Researcher: The target is cyanate hydratase from Verticillium alfalfae: MSNAHAQAGLATLDSSMAERLPSVSQTLFSAKAATGITFEDMAKELGRSEVAVAGMFYGQVQASAEDVVKLSQLLQVSQESLAPLMAFPNRGHAGPMPPVEPLIYRLYEVVQNYGYAFKAVMNEKFGDGIMSAIAFNTKVEKEVDEAGNPWVVITLKGKWLPFTRF

The starting nanobody, numbered sequentially like the target, is: QVQLVETGGGLVQPGGSLRLSCTASGFTFSDYNMRWVRQAPGKGLEWLSGINPDGSTKTYADSVKGRFTISRDNAKNTLYLQMNSLQPDDTAVYFCAAQPPITEETVRANLVKVYWGQGTQVTVSS

This is the structural model for those sequences.
């Protein structure tokens, strides 16, 4: 069984991203490919969401010292090699907008088509303010309907932050 | 020449136990991380468990925690998987794999190489 066969169905680091990301991102994706461990496996052990773990791989989410210990064990990479994950993330690595990758583009398109509808409904329920993307959690789940069709469920949960009246 | 040979598979009743062995040659076994992975019919590879070179750190997938135990005997160049409370869903080909520690330097130099065994069949059926 070759590494190419072991990598089937695993997320990999796109080459257009690699130069914009910290070097630890390549280490993480290489280790993930070598071990065959999924984001789900890592998330369960860390007690974090899968998206948060993937965010660490892309330099967008800060890891705790405990996260580094657990990732080191799971991915079989030294803690020293993973220590850069504890530095403050530089969240400016995102590619150009709008995104051209088709899956990411559909997420952008949801906001483009329904963003003002979301705003209107949120304002009726919560008043004037914003939903935090900082005090925030997200998850991705699969649901299968009675006909066997897969559906993606994305949950976004953010703290409501009222605009102050200064 | 690097070889990993899995043994100990077979047919077992639900609730039964098996002990898998993986005997290594052609490399310094005590320097390598080891793991068990399985592939059920028509499915992808599923990581099960890992163990570091001196055996001090062991990890398990949730699906096998409490039922499977990984261990190694560096004097015998052998990796083990004790599998208890086996269920029909555990039916798969079980592989061992070996890798050196992964570092920024070895990733950059493209020196990360994983060695795989040929696998051993485990069938859980009444």
């Amino acid at each position: 069984m070759s590494n190419a066969h072991a990598q089937a169905g695993l997320a990999t680091l796109d080459s257009s991203m690699a130069e914009r990301l910290p070097s630890v991102s390549q280490t993480l994706f290489s280790a993930k490919a070598a071990t065959g461990i999924t984001f789900e496996d890592m998330a369960k052990e860390l007690g974090r969401s899968e998206v948060a773990v993937a965010g660490m791989f892309y330099g967008q989410v800060q890891a705790s010292a405990e996260d580094v210990v657990k990732l080191s064990q799971l991915l079989q990479v030294s803690q020293e090699s993973l220590a850069p994950l504890m530095a403050f993330p530089n969240r400016g690595h995102a590619g150009p907008m709008p995104p051209v990758e088709p899956l990411i583009y559909r997420l952008y398109e949801v906001v483009q088509n329904y963003g003002y509808a979301f705003k209107a409904v949120m304002n009726e329920k919560f008043g004037d303010g914003i939903m935090s993307a900082i005090a925030f959690n997200t998850k991705v789940e699969k649901e299968v309907d009675e006909a066997g069709n897969p559906w993606v469920v994305i949950t976004l949960k953010g703290k409501w932050l009222p605009f102050t009246r200064f | 020449q690097v070889q990993l040979v899995e043994t100990g598979g077979g047919l077992v009743q639900p609730g039964g136990s098996l002990r898998l062995s993986c005997t290594a040659s052609g490399f310094t076994f005590s320097d390598y991380n080891m793991r068990w992975v399985r592939q059920a019919p028509g499915k992808g590879l599923e990581w099960l468990s890992g163990i570091n070179p001196d055996g001090s750190t062991k990890t398990y997938a949730d699906s096998v925690k409490g039922r499977f135990t990984i261990s190694r005997d560096n004097a015998k160049n052998t990796l083990y998987l004790q599998m208890n409370s086996l269920q029909p869903d555990d039916t798969a080909v079980y592989f061992c794999a070996a890798q050196p520690p992964i570092t920024e330097e070895t990733v950059r130099a493209n020196l990360v190489k994983v060695y795989w065994g040929q696998g051993t069949q485990v069938t859980v059926s009444s």

Modeller: All structures and binding effects here are computed, not measured.

Researcher: After R to K at position 108, does the nanobody bind more or less avidly?

Modeller: Far more avidly, the prediction says, and this becomes the current lead. Neither side chain at this CDR3 position keeps a hold on the target, so the contacts don't explain the gain.

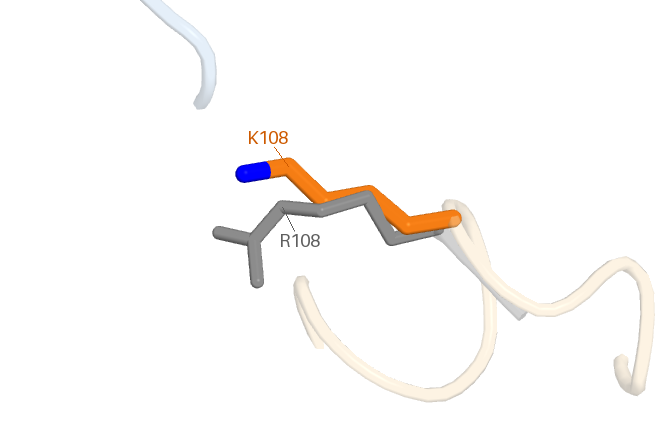
R to K at position 108, with the old side chain gray and the new orange; target residues, otherwise blue, are too distant to appear. Only one of the repeated predictions is pictured each time, with dashes for its possible hydrogen bonds; some don't hold up in repeat predictions, and the text doesn't count them.

Researcher: Does E to L at position 104 lose or gain affinity relative to the current lead?

Modeller: It loses a great deal of predicted affinity. E104 in CDR3 hydrogen-bonds to the target's S23, and with leucine the binder has no reliable placement. Leucine's side chain cannot make that bond, which may explain the loss.

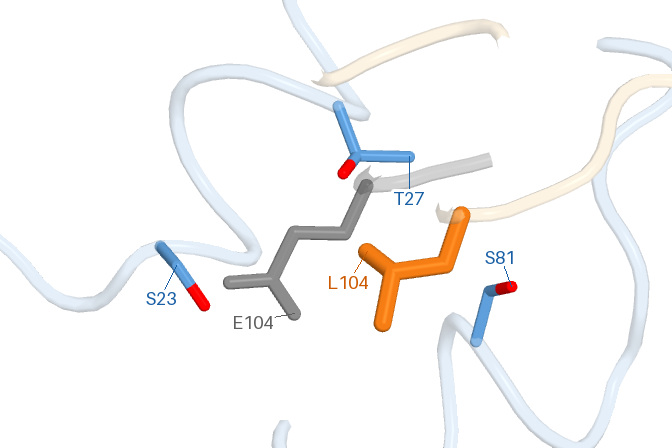
E to L at position 104, with target residues S23, T27 and S81.

Researcher: Would dropping I to M at position 102 mean missing a better binder?

Modeller: No, predicted binding declines sharply. I102 in CDR3 rests against the target's A31 and V77, while the methionine variant's position is uncertain. This small hydrophobic patch may suit a branched side chain better than a longer, flexible one.

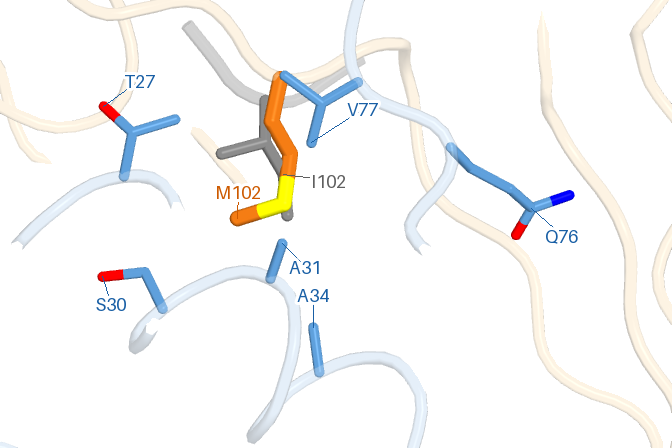
I to M at position 102, near target residues A31 and V77.

Researcher: Say we engineer I to V at position 102. Gain, loss, or no real change?

Modeller: A large predicted loss, although valine still meets the target's A31 and V77. The binder's W47 loses target L74, while its N33 gains a hydrogen bond to the backbone of target Q76, and its R35 and Q99 settle against target A34. Valine, one carbon smaller, may fill the patch less well, but the contacts don't explain so large a drop.

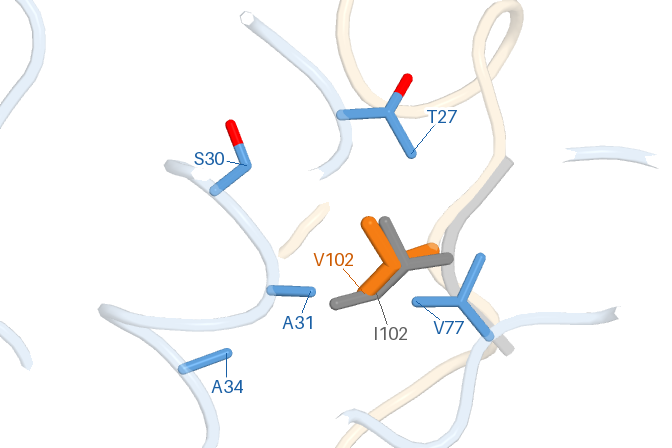
I to V at position 102, with target residues A31, A34 and V77.

Researcher: After K to T at position 58 and Q to F at position 99, is binding more or less avid?

Modeller: Far less avid, as modelled. K58 in CDR2 has no lasting contact, and Q99 in CDR3 only grazes the target's A34, T35, L75 and Q76. The variant cannot be placed with confidence. The ring may be hard to accommodate in this loop, but this step doesn't separate the replacements.

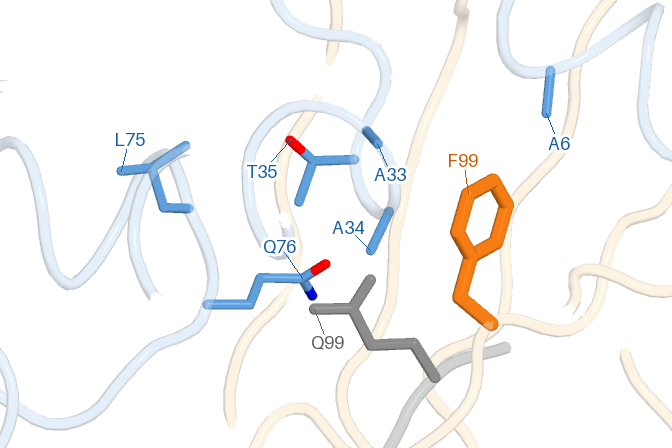
Q to F at position 99, with target residues A34, T35, L75 and Q76.

Researcher: Does combining K to T at position 58, Q to F at position 99 and P to L at position 100 lose or gain affinity?

Modeller: It gains predicted affinity, and all three enter the current lead. F99 now lies against the target's T35 and Q76, which glutamine only brushed. Binder positions 58 and 100 make no stable contact before or after. Only position 100 differs from the previous step, so removing the rigid proline plausibly lets CDR3 seat the ring.

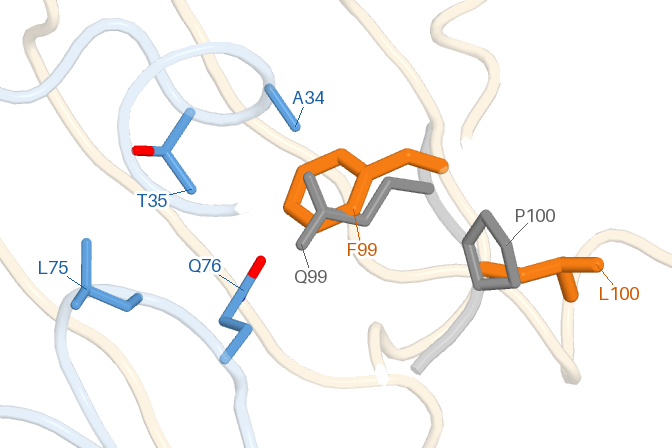
Q to F at position 99 and P to L at position 100, near target residues T35 and Q76.

Researcher: Would we miss a better binder by skipping the combination of N to S at position 33, R to W at position 35 and P to Q at position 101?

Modeller: No, computed binding falls steeply, with no dependable arrangement. In the current lead's CDR1, N33 leans on target Q76, and R35 hydrogen-bonds to the backbone of target A34 and T35. P101 in CDR3 just skims Q76. Arginine suits the exposed carbonyls at a helix end, so losing it may matter, though the blame could be shared.

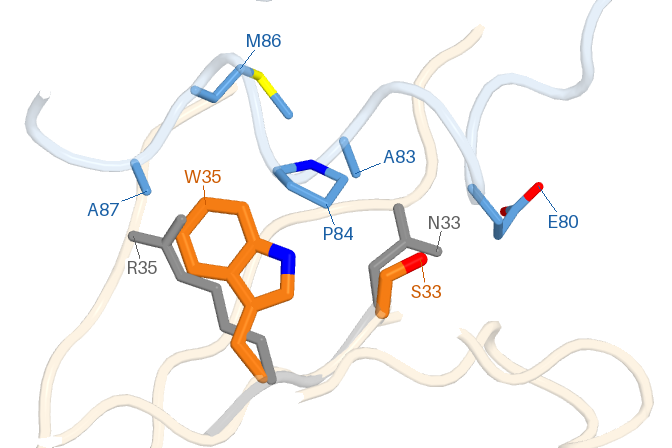
R to W at position 35 and N to S at position 33, with the old binder overlaid on the new pose near target residues E80, A83 and P84.

Researcher: Say we pair N to S at position 33 with R to N at position 35. Gain, loss, or no real change?

Modeller: A large loss is predicted, and the binder's placement is unclear. Both new side chains are polar but shorter, so they may not reach the target's Q76 and the backbone of A34 and T35. Their separate effects are unknown.

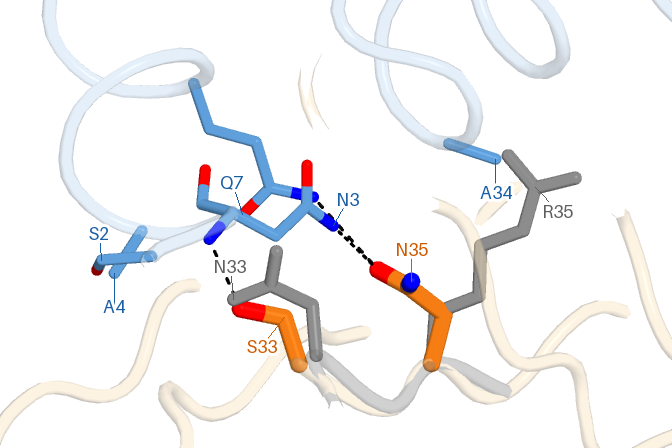
R to N at position 35 and N to S at position 33, with the old binder overlaid on the new pose near target residues N3, Q7 and A34.

Researcher: After G to H at position 50 and E to L at position 104, does it bind more or less avidly?

Modeller: Far less avidly, by prediction, with no trustworthy pose. G50 in CDR2 has no regular partner, while E104 both touches and hydrogen-bonds to target S23. Leucine alone is already damaging in an earlier step, so this says little about histidine.

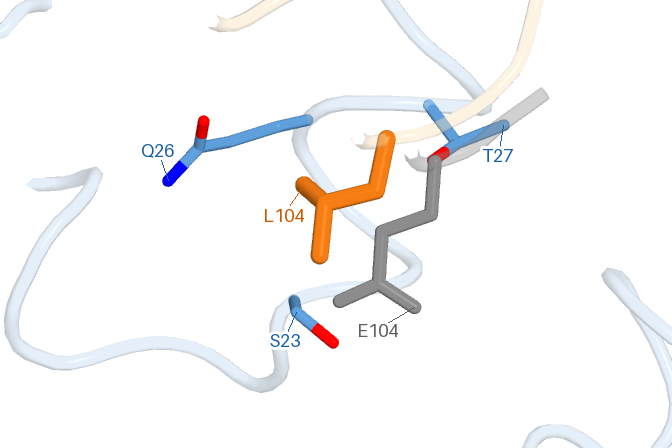
E to L at position 104, with target residues S23, Q26 and T27.

Researcher: Is affinity lost or gained with T to H at position 103 and V to Y at position 112?

Modeller: Much of the predicted affinity is lost. In CDR3, T103 lightly brushes target S81, and V112 target A34. Larger rings might crowd the interface or reshape the loop, but without a reliable pose the cause stays open.

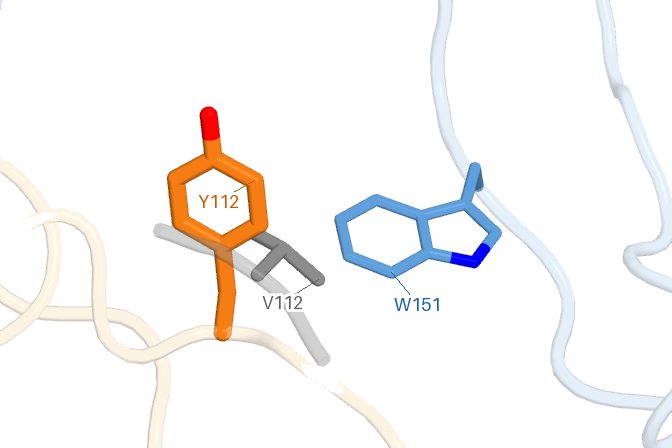
V to Y at position 112, with the old binder overlaid on the new pose near target residue W151.

Researcher: Would leaving out I to P at position 102 with L to G at position 111 mean missing a better binder?

Modeller: No, modelled binding declines. I102 contacts target A31 in the current lead, whereas proline contacts V77. Position 111 in CDR3 has no steady partner either way. The binder's N33 gains hydrogen bonds to target Q76 and its L45 meets target M1, but its D62 leaves target K44. Both replacements alter backbone flexibility, which may outweigh the added contacts.

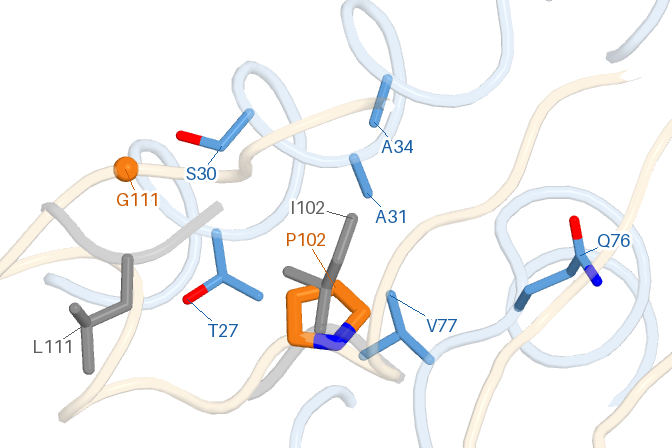
I to P at position 102 and L to G at position 111, with target residues A31, Q76 and V77.

Researcher: Suppose we introduce I to F at position 102 and V to D at position 114. Gain, loss, or no real change?

Modeller: A heavy predicted loss, with no well-defined placement. These CDR3 residues normally sit against the target's A31 and A34, respectively. Phenylalanine may be too bulky, and aspartate may bury a charge against a methyl group. Either could be responsible.

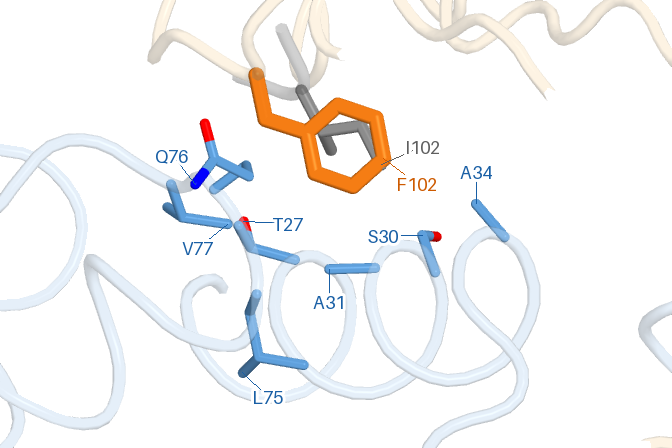
I to F at position 102, with target residues S30, A31, A34 and V77.

Researcher: After E to Y at position 104, is the target bound more or less avidly?

Modeller: Far less avidly, as computed, and no convincing pose replaces the one with E104 bonded to target S23. Tyrosine can hydrogen-bond, yet it fails as leucine does, suggesting that glutamate's shape or charge matters too.

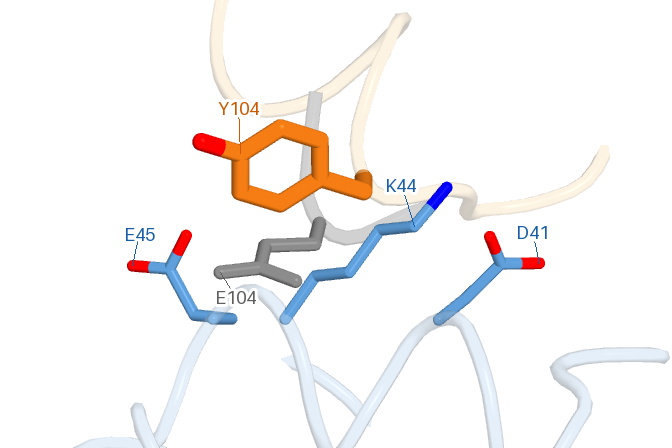
E to Y at position 104, with the old binder overlaid on the new pose near target residues D41, K44 and E45.

Researcher: Does N to F at position 52 with L to N at position 100 lose or gain affinity?

Modeller: It gains slightly in predicted affinity and becomes the current lead. N52 in CDR2 hardly reaches target Q76, whereas phenylalanine lies against Q73 and Q76. Position 100 still has no steady contact. The binder's N33 adds a hydrogen bond to Q76, its F99 reaches target A34, and its I102 reaches target S30. A ring covering the glutamines may help, though neither replacement is isolated.

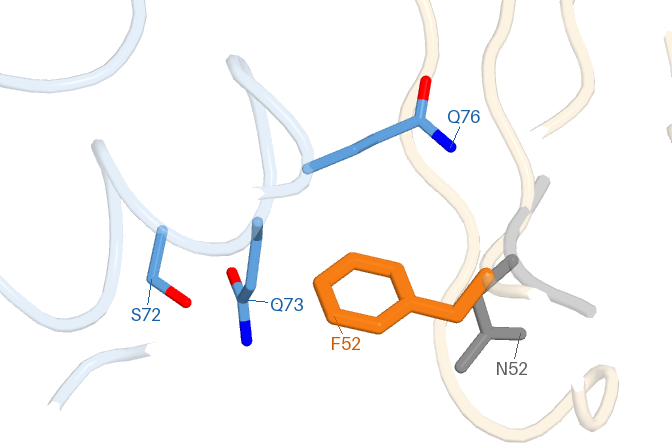
N to F at position 52, with target residues S72, Q73 and Q76.

Researcher: If we omit R to D at position 35 with F to Y at position 52, do we miss a better binder?

Modeller: No, binding is expected to be much weaker, and the pose is unresolved. Aspartate cannot donate arginine's hydrogen bonds to the backbone of target A34 and T35, a plausible cause. Tyrosine also adds a hydroxyl where F52 meets target Q73 and Q76, with unknown effect.

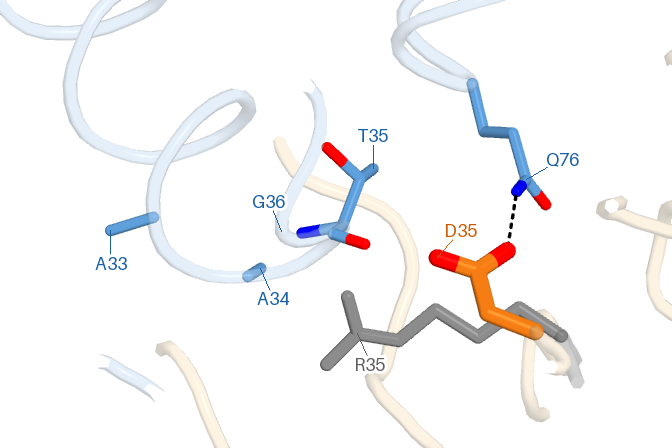
R to D at position 35, with target residues A34, T35 and G36.

Researcher: Say we engineer T to S at position 106. Gain, loss, or no real change?

Modeller: No real change in predicted binding, so the current lead stays. Neither residue at this CDR3 position engages the target steadily. In the framework, V93 picks up target M1 and the backbone of W116 hydrogen-bonds to target N3, without evident benefit.

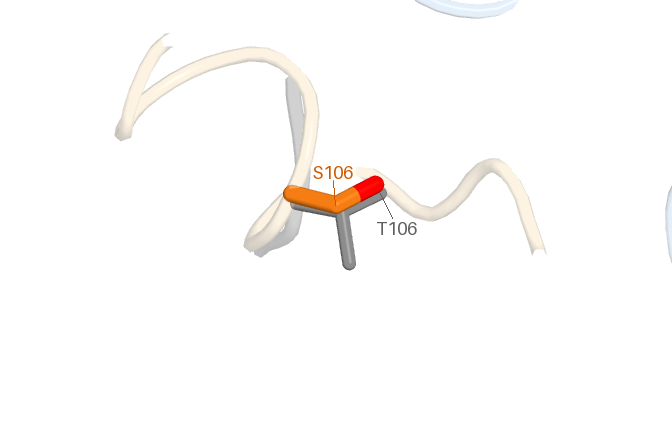
T to S at position 106, with no target residue near enough to be drawn.

Researcher: Which design is best overall?

Modeller: The one carrying F52, T58, F99, N100 and K108. It is predicted to bind far better than the start, with moderate confidence in its interface. Its sequence is: QVQLVETGGGLVQPGGSLRLSCTASGFTFSDYNMRWVRQAPGKGLEWLSGIFPDGSTTTYADSVKGRFTISRDNAKNTLYLQMNSLQPDDTAVYFCAAFNPITEETVKANLVKVYWGQGTQVTVSS

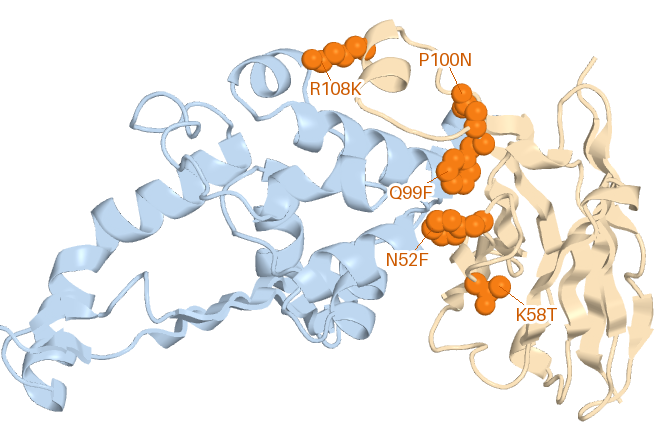
The final complex, with the target pale blue, the binder pale orange and side chains that differ from the start as orange spheres.

Researcher: What does this target want from a binder?

Modeller: The predictions favor isoleucine at binder position 102 against target S30 and A31, and glutamate at 104 bonded to target S23. They also favor lysine over arginine at 108, for reasons the contacts don't reveal.

Combined replacements suggest a long hydrogen-bond donor, R35, for the backbone of target A34 and T35, and an amide, N33, for target Q76. They also suggest phenylalanines at 52 and 99 around Q76, with F99 favored only once proline leaves position 100. The binder's W47 on target I37 and L74, and its K65 salt bridge to target E45, support the modelled interface but are untested.

The predictions argue against resizing the side chain at 102 or putting leucine or tyrosine at 104. Less certainly, they discourage replacing R35, adding bulk at 103 and 112, or placing a charge at 114 beside target A34.